Biochemist: The target is a DUF6894 domain-containing protein from Hyphomicrobiales: MPRFFFDTDDGNFRNLDDEGFELLSIEAARIEALDALPDMARNKLPAQDHRTYSVRVRDEAGTVVYSATLDLVGEWHIPRAGS

The starting binder is a nanobody, numbered sequentially along its chain: QLQLVESGGGLVQPGGSLRLSCEASGFTNDYRMRGWYRQAPGKQRELVAYIPRDELPEYADSVKGRFTISRDNAKNTVYLQMNSLRPEDTAIYYCAKPDIDADGGIGLYWGKGTPVTVSS

Predicted structure:
């Protein structure tokens, strides 16, 4: 039964997944990586106009087989002092 | 509070059927995958069936054609229909789903399990 490891980066902290969990396919691992991004964003609310959340999927050999990124890009359309 | 509650386990004869349920409560990400795992006496826990969001289910080879996983999002519930049960299907069946843990990592959140015994 293949096991996949999900390394995360929320823009401040990286988490290297030492436990992983079993999934039946690499396509299932891809879906779970994509689905983790909105959960990471919801749990760690943005404090700035630019924030990047990323997930890397590793197999049991340690090979990165998939990665995904969610970028927050905010922009003022009015002048701002001190920003 | 976060909960995964399994139900529907019991004693059944070979060739019989059972339907397991897994109801989730307190999660904000109920749309994500749900998996059924089982642990037979003296064995490691193994994945049996998996339903991702909005995608086709996947099954372990040992249960293909006999087990069907399905989802009712209105009830936050996932079902495992187990047909043509065999004695080797005897195990504690656990529901699991991913969530973000306190360290910001991805992990599985587990239910308490529901026992299934298949014997004559």

All structures and binding outcomes here are computed predictions, not measurements.

The binder's Asn29 touches and hydrogen-bonds to target Asp39. Does arginine in place of Asn29 bring stronger binding than the starting design's?

Structural biologist: No, predicted binding weakens. Arginine finds no steady partner, and the binder's Tyr31 loses its contacts with target Asp35 and Asp39. The long side chain probably fits poorly, despite its complementary charge.

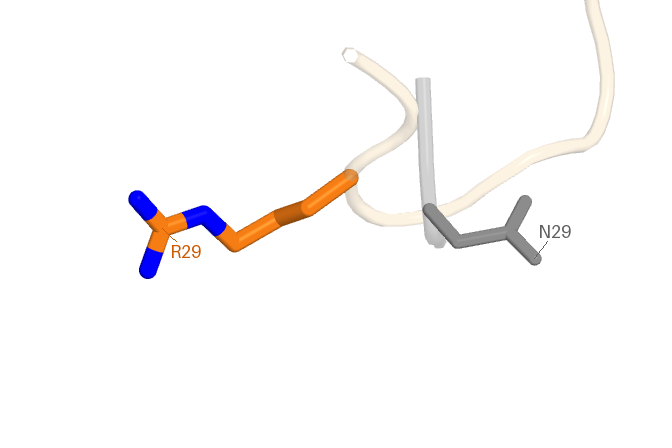
Arginine (orange) in place of Asn29 (gray), with the old binder overlaid on the new pose and no target residue (otherwise blue) close enough to draw. In every panel, a dashed line is a polar contact in that particular model; the discussion ignores those that don't recur across predictions.

Biochemist: The binder's Gly105 grazes target Thr8 and Asn15. True or false: arginine in place of Gly105 strengthens binding.

Structural biologist: False; predicted binding is essentially unchanged. Arginine rests against target Asn15, which also gains a backbone hydrogen bond from binder Asp103, but these additions apparently count for little.

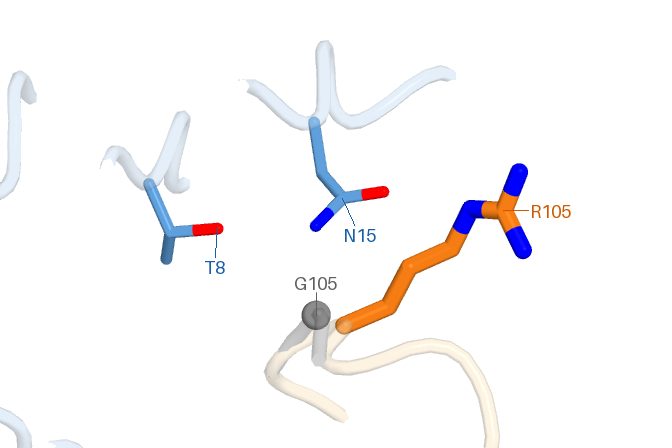
Arginine in place of Gly105, with target Thr8 and Asn15.

Biochemist: The next mutant has glutamate in place of Asn29, leucine in place of Tyr59 and glutamate in place of Gly104. The originals respectively bond to target Asp39, brush Leu24 and make a backbone hydrogen bond to Thr8. Does it outperform the running best?

Structural biologist: It is predicted to underperform. Glu29 loses the bond to target Asp39, Leu59 stays peripheral, and Glu104's backbone bonds to target Asn15 instead. Repulsion from Asp39 is plausible, though no replacement is isolated.

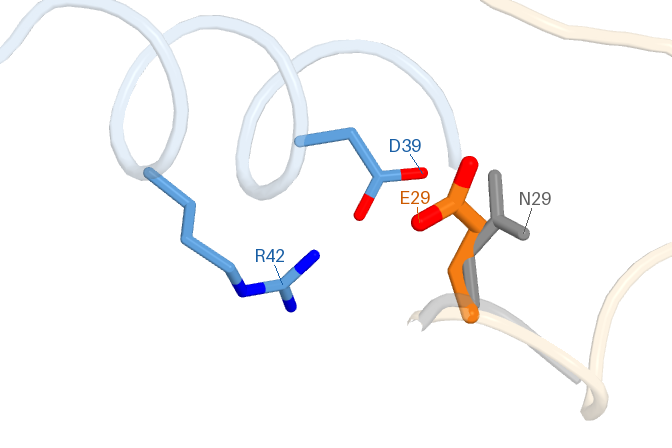
Glutamate in place of Asn29, with target Asp39 and Arg42.

Biochemist: The binder's Arg32 forms salt bridges with target Glu32 and Asp39, while its Pro98 skims target Glu32 and its Gly105 skims Thr8 and Asn15. With alanine in place of Arg32 and arginine in place of both Pro98 and Gly105, would the complex be more or less stable?

Structural biologist: More stable, as modelled, so this becomes the running best. Ala32 makes little contact, but Arg98 forms salt bridges with target Asp35 and Asp39, and Arg105 bonds to the backbone of target Leu16. Since Arg105 alone made no difference, reaching the acidic helix from position 98 may be what helps, although the replacements could act together.

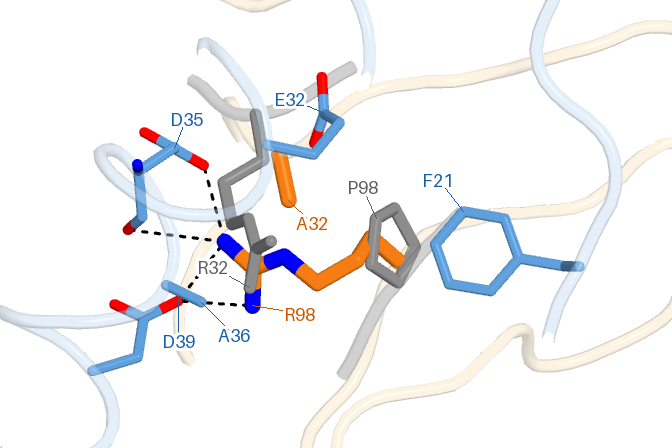
Alanine in place of Arg32 and arginine in place of Pro98, with target Glu32, Asp35 and Asp39.

Biochemist: The binder's Ile106 nestles among target Phe6, Thr8, Ala36 and Val55. Does tryptophan in place of Ile106 bring stronger binding?

Structural biologist: No, predicted binding weakens greatly. Tryptophan keeps target Phe6 and Ala36 and reaches Phe21, but loses Thr8 and Val55. It is probably too bulky for this largely hydrophobic pocket.

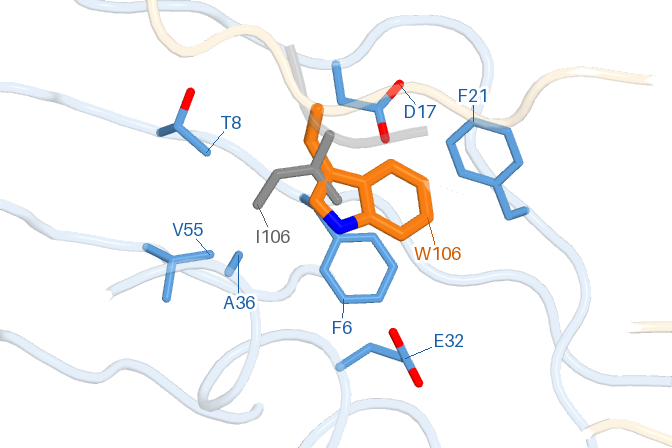
Tryptophan in place of Ile106, with target Phe6, Thr8, Phe21, Ala36 and Val55.

Biochemist: The binder's Tyr50 lies against target Leu23 and Ala28 and bonds to Glu32; its Asp103 and Arg105 both engage target Asn15. True or false: lysine in place of Tyr50, tyrosine in place of Asp103 and serine in place of Arg105 together strengthen binding.

Structural biologist: False; computed binding gets much weaker. Tyr103 meets target Phe13, but Lys50 and Ser105 hardly reach the target. Removing an aromatic ring from a hydrophobic patch is a likely cause, though the three effects cannot be separated.

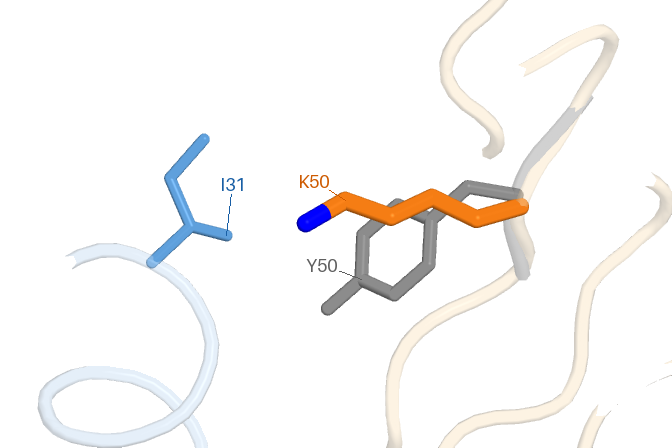
Lysine in place of Tyr50, with target Ile31 and the old binder overlaid on the new pose.

Biochemist: The binder's Glu58 contacts target Leu24 and Ser25, its Arg98 pairs with Asp35 and Asp39, and its Gly104 bonds to Thr8. Is it correct that a mutant with phenylalanine in place of Glu58, histidine in place of Arg98 and aspartate in place of Gly104 outperforms the running best?

Structural biologist: No, it is predicted to underperform badly. The binder cannot be placed reliably, so its contacts are unknown. Losing arginine's charge beside the acidic helix is one possible explanation.

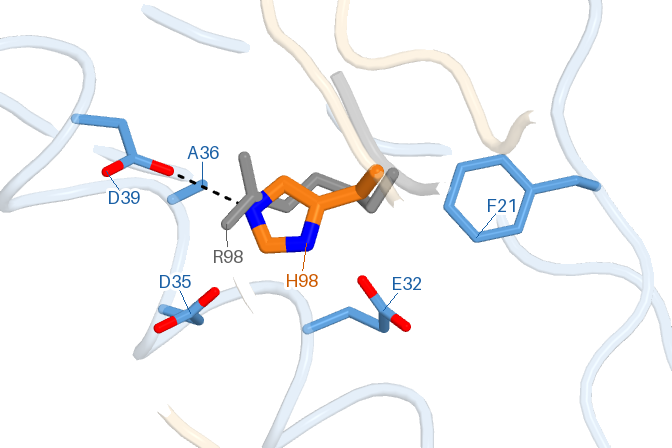
Histidine in place of Arg98, with target Glu32, Asp35 and Asp39.

Biochemist: The binder's Pro52 only brushes target Ile31 and Glu32. With methionine in place of Pro52, would the complex be more or less stable?

Structural biologist: More stable in the prediction, and the replacement is carried forward. Methionine lies along target Ala28, Ile31 and Glu32. Its flexible, nonpolar chain probably covers the helix better, outweighing binder Tyr50's lost bond to Glu32.

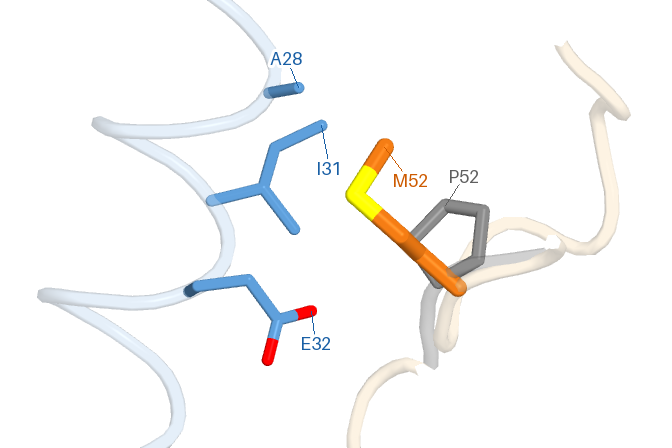
Methionine in place of Pro52, with target Ala28, Ile31 and Glu32.

Biochemist: The binder's Asp103 makes a backbone hydrogen bond to target Asn15. Does arginine in place of Asp103 bring stronger binding?

Structural biologist: No; predicted binding matches the running best. The bond survives the charge reversal, presumably because it needs only the backbone.

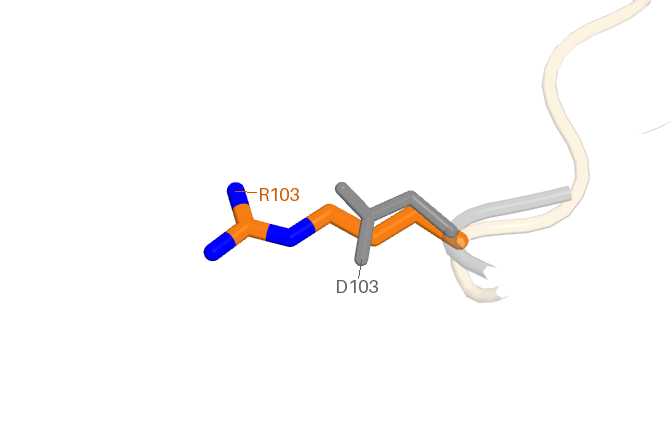
Arginine in place of Asp103, with no target residue close enough to draw.

Biochemist: Back to binder Ile106, among target Phe6, Thr8, Ala36 and Val55. True or false: leucine in place of Ile106 strengthens binding.

Structural biologist: False; modelled binding is essentially unchanged. Leucine trades target Val55 for Phe21 and keeps the rest, suggesting that the pocket accepts another aliphatic residue of the same size. Isoleucine stays.

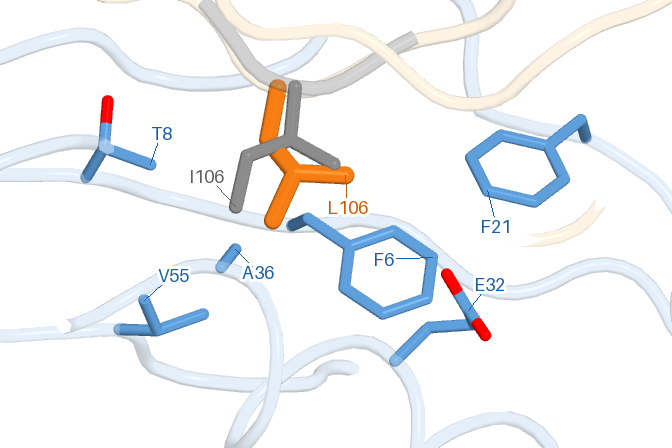
Leucine in place of Ile106, with target Phe6, Thr8, Phe21, Ala36 and Val55.

Biochemist: The binder's Ile100 sits against target Ala36, Asp39 and Met40. Is it correct that the mutant with valine in place of Ile100 outperforms the running best?

Structural biologist: Yes, it is predicted to, and it becomes the running best. Valine keeps those contacts and adds a backbone hydrogen bond to target Asn43, while binder Asp103 and Arg105 gain contacts with target Phe13 and Asn15. The smaller side chain may let the CDR3 loop settle closer.

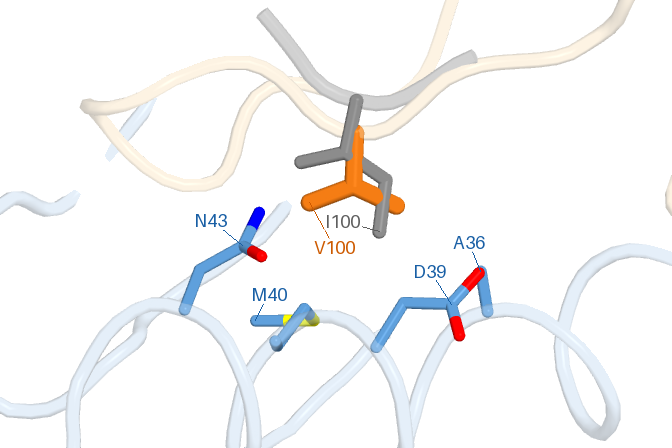
Valine in place of Ile100, with target Ala36, Asp39, Met40 and Asn43.

Biochemist: The binder's Gly107 scarcely reaches target Phe21. With phenylalanine in place of Gly107, would the complex be more or less stable?

Structural biologist: About equally stable, by prediction. The ring also only grazes Phe21, so it seems to add little useful packing.

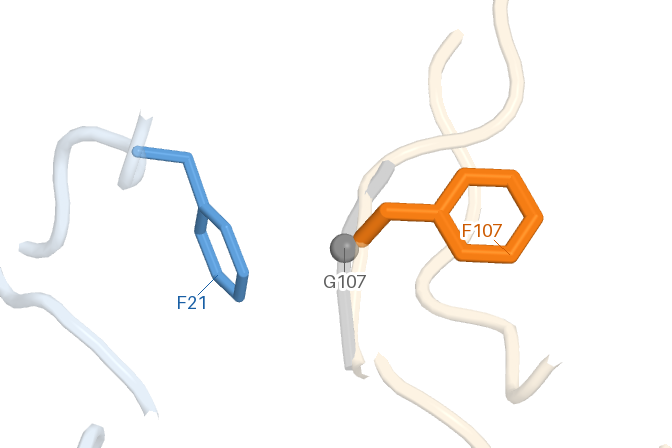
Phenylalanine in place of Gly107, with target Phe21.

Biochemist: The binder's Tyr50 now covers target Leu23, Leu24 and Ala28 and bonds to Leu24's backbone. Does phenylalanine in place of Tyr50 bring stronger binding?

Structural biologist: No; computed binding matches the running best. The hydrogen bond goes while the packing remains, suggesting that the ring matters more than the hydroxyl.

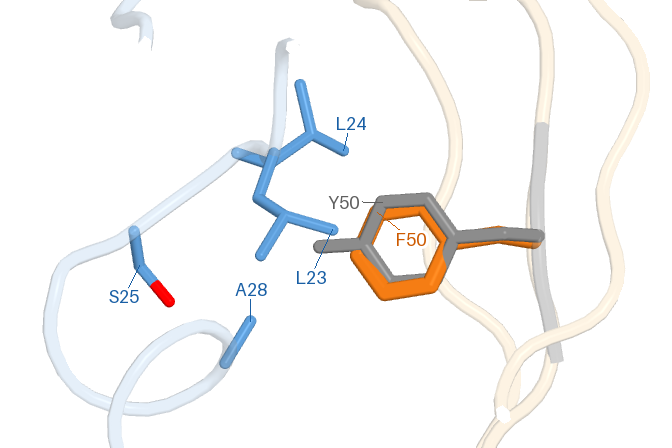
Phenylalanine in place of Tyr50, with target Leu23, Leu24, Ser25 and Ala28.

Biochemist: The binder's Ala102 bonds through its backbone to target Lys44. True or false: tryptophan in place of Ala102 strengthens binding.

Structural biologist: False; expected binding stays about the same. Tryptophan keeps the bond and leans on target Asn43 and Lys44, but such flexible polar residues probably offer a ring little reward.

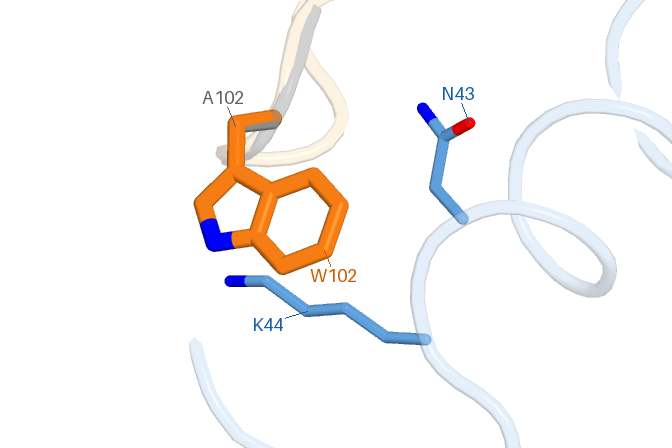
Tryptophan in place of Ala102, with target Asn43 and Lys44.

Biochemist: The binder's Asp101 makes only glancing contact with target Asn43. Is it correct that the mutant with arginine in place of Asp101 outperforms the running best?

Structural biologist: No, predicted performance is on par. Arginine is just as detached, so charge here appears to matter little.

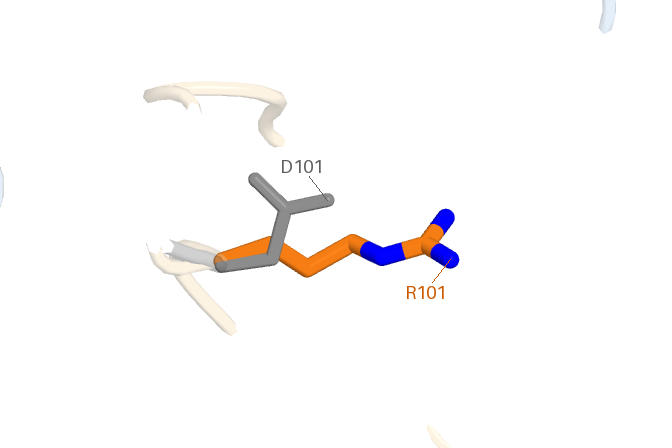
Arginine in place of Asp101, with no target residue close enough to draw.

Biochemist: The binder's Asn29 now hydrogen-bonds to both target Asp35 and Asp39. With tyrosine in place of Asn29, would the complex be more or less stable?

Structural biologist: Less stable, as modelled. Tyrosine touches Asp39 but makes neither bond, and binder Arg98 loses its salt bridge to Asp35. A compact hydrogen-bond donor seems to suit this spot, consistent with the arginine and glutamate results.

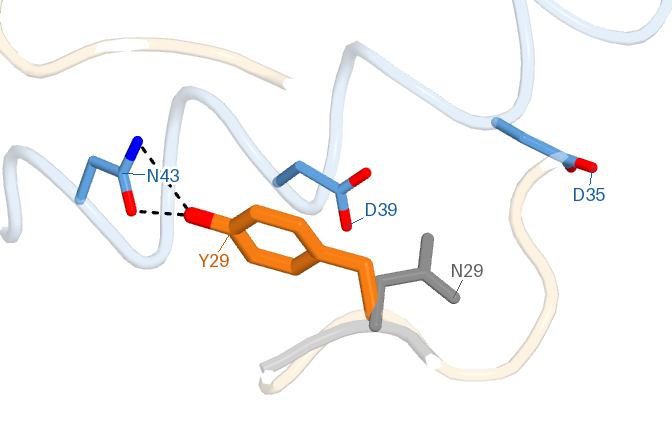
Tyrosine in place of Asn29, with target Asp35, Asp39 and Asn43.

Biochemist: Which design is best overall?

Structural biologist: The one carrying Ala32, Met52, Arg98, Val100 and Arg105. It is predicted to bind far better than the start, with a confidently modelled interface: QLQLVESGGGLVQPGGSLRLSCEASGFTNDYAMRGWYRQAPGKQRELVAYIMRDELPEYADSVKGRFTISRDNAKNTVYLQMNSLRPEDTAIYYCAKRDVDADGRIGLYWGKGTPVTVSS

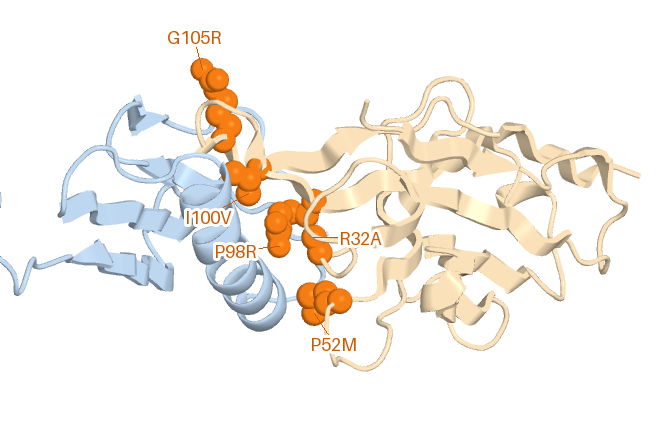
The final complex, with the target pale blue, the binder pale orange and side chains that differ from the start as orange spheres.

Biochemist: What does this target want from a binder?

Structural biologist: The predictions favor meeting its acidic helix, at Glu32, Asp35 and Asp39, with arginine at binder position 98 and asparagine at 29. They also favor well-fitted nonpolar side chains: methionine at 52 and valine at 100 along that helix, tyrosine or phenylalanine at 50 over target Leu23 and Ala28, and isoleucine or leucine at 106 beside target Phe6. Binder positions 102 to 104 bond through their backbone, and the single replacements at 101, 102, 103 and 107 bring no predicted gain.

The predictions argue against tryptophan at 106 and long or bulky residues at 29. Less certainly, because those replacements came with others, they disfavor lysine at 50, histidine at 98 and acidic residues in place of Gly104.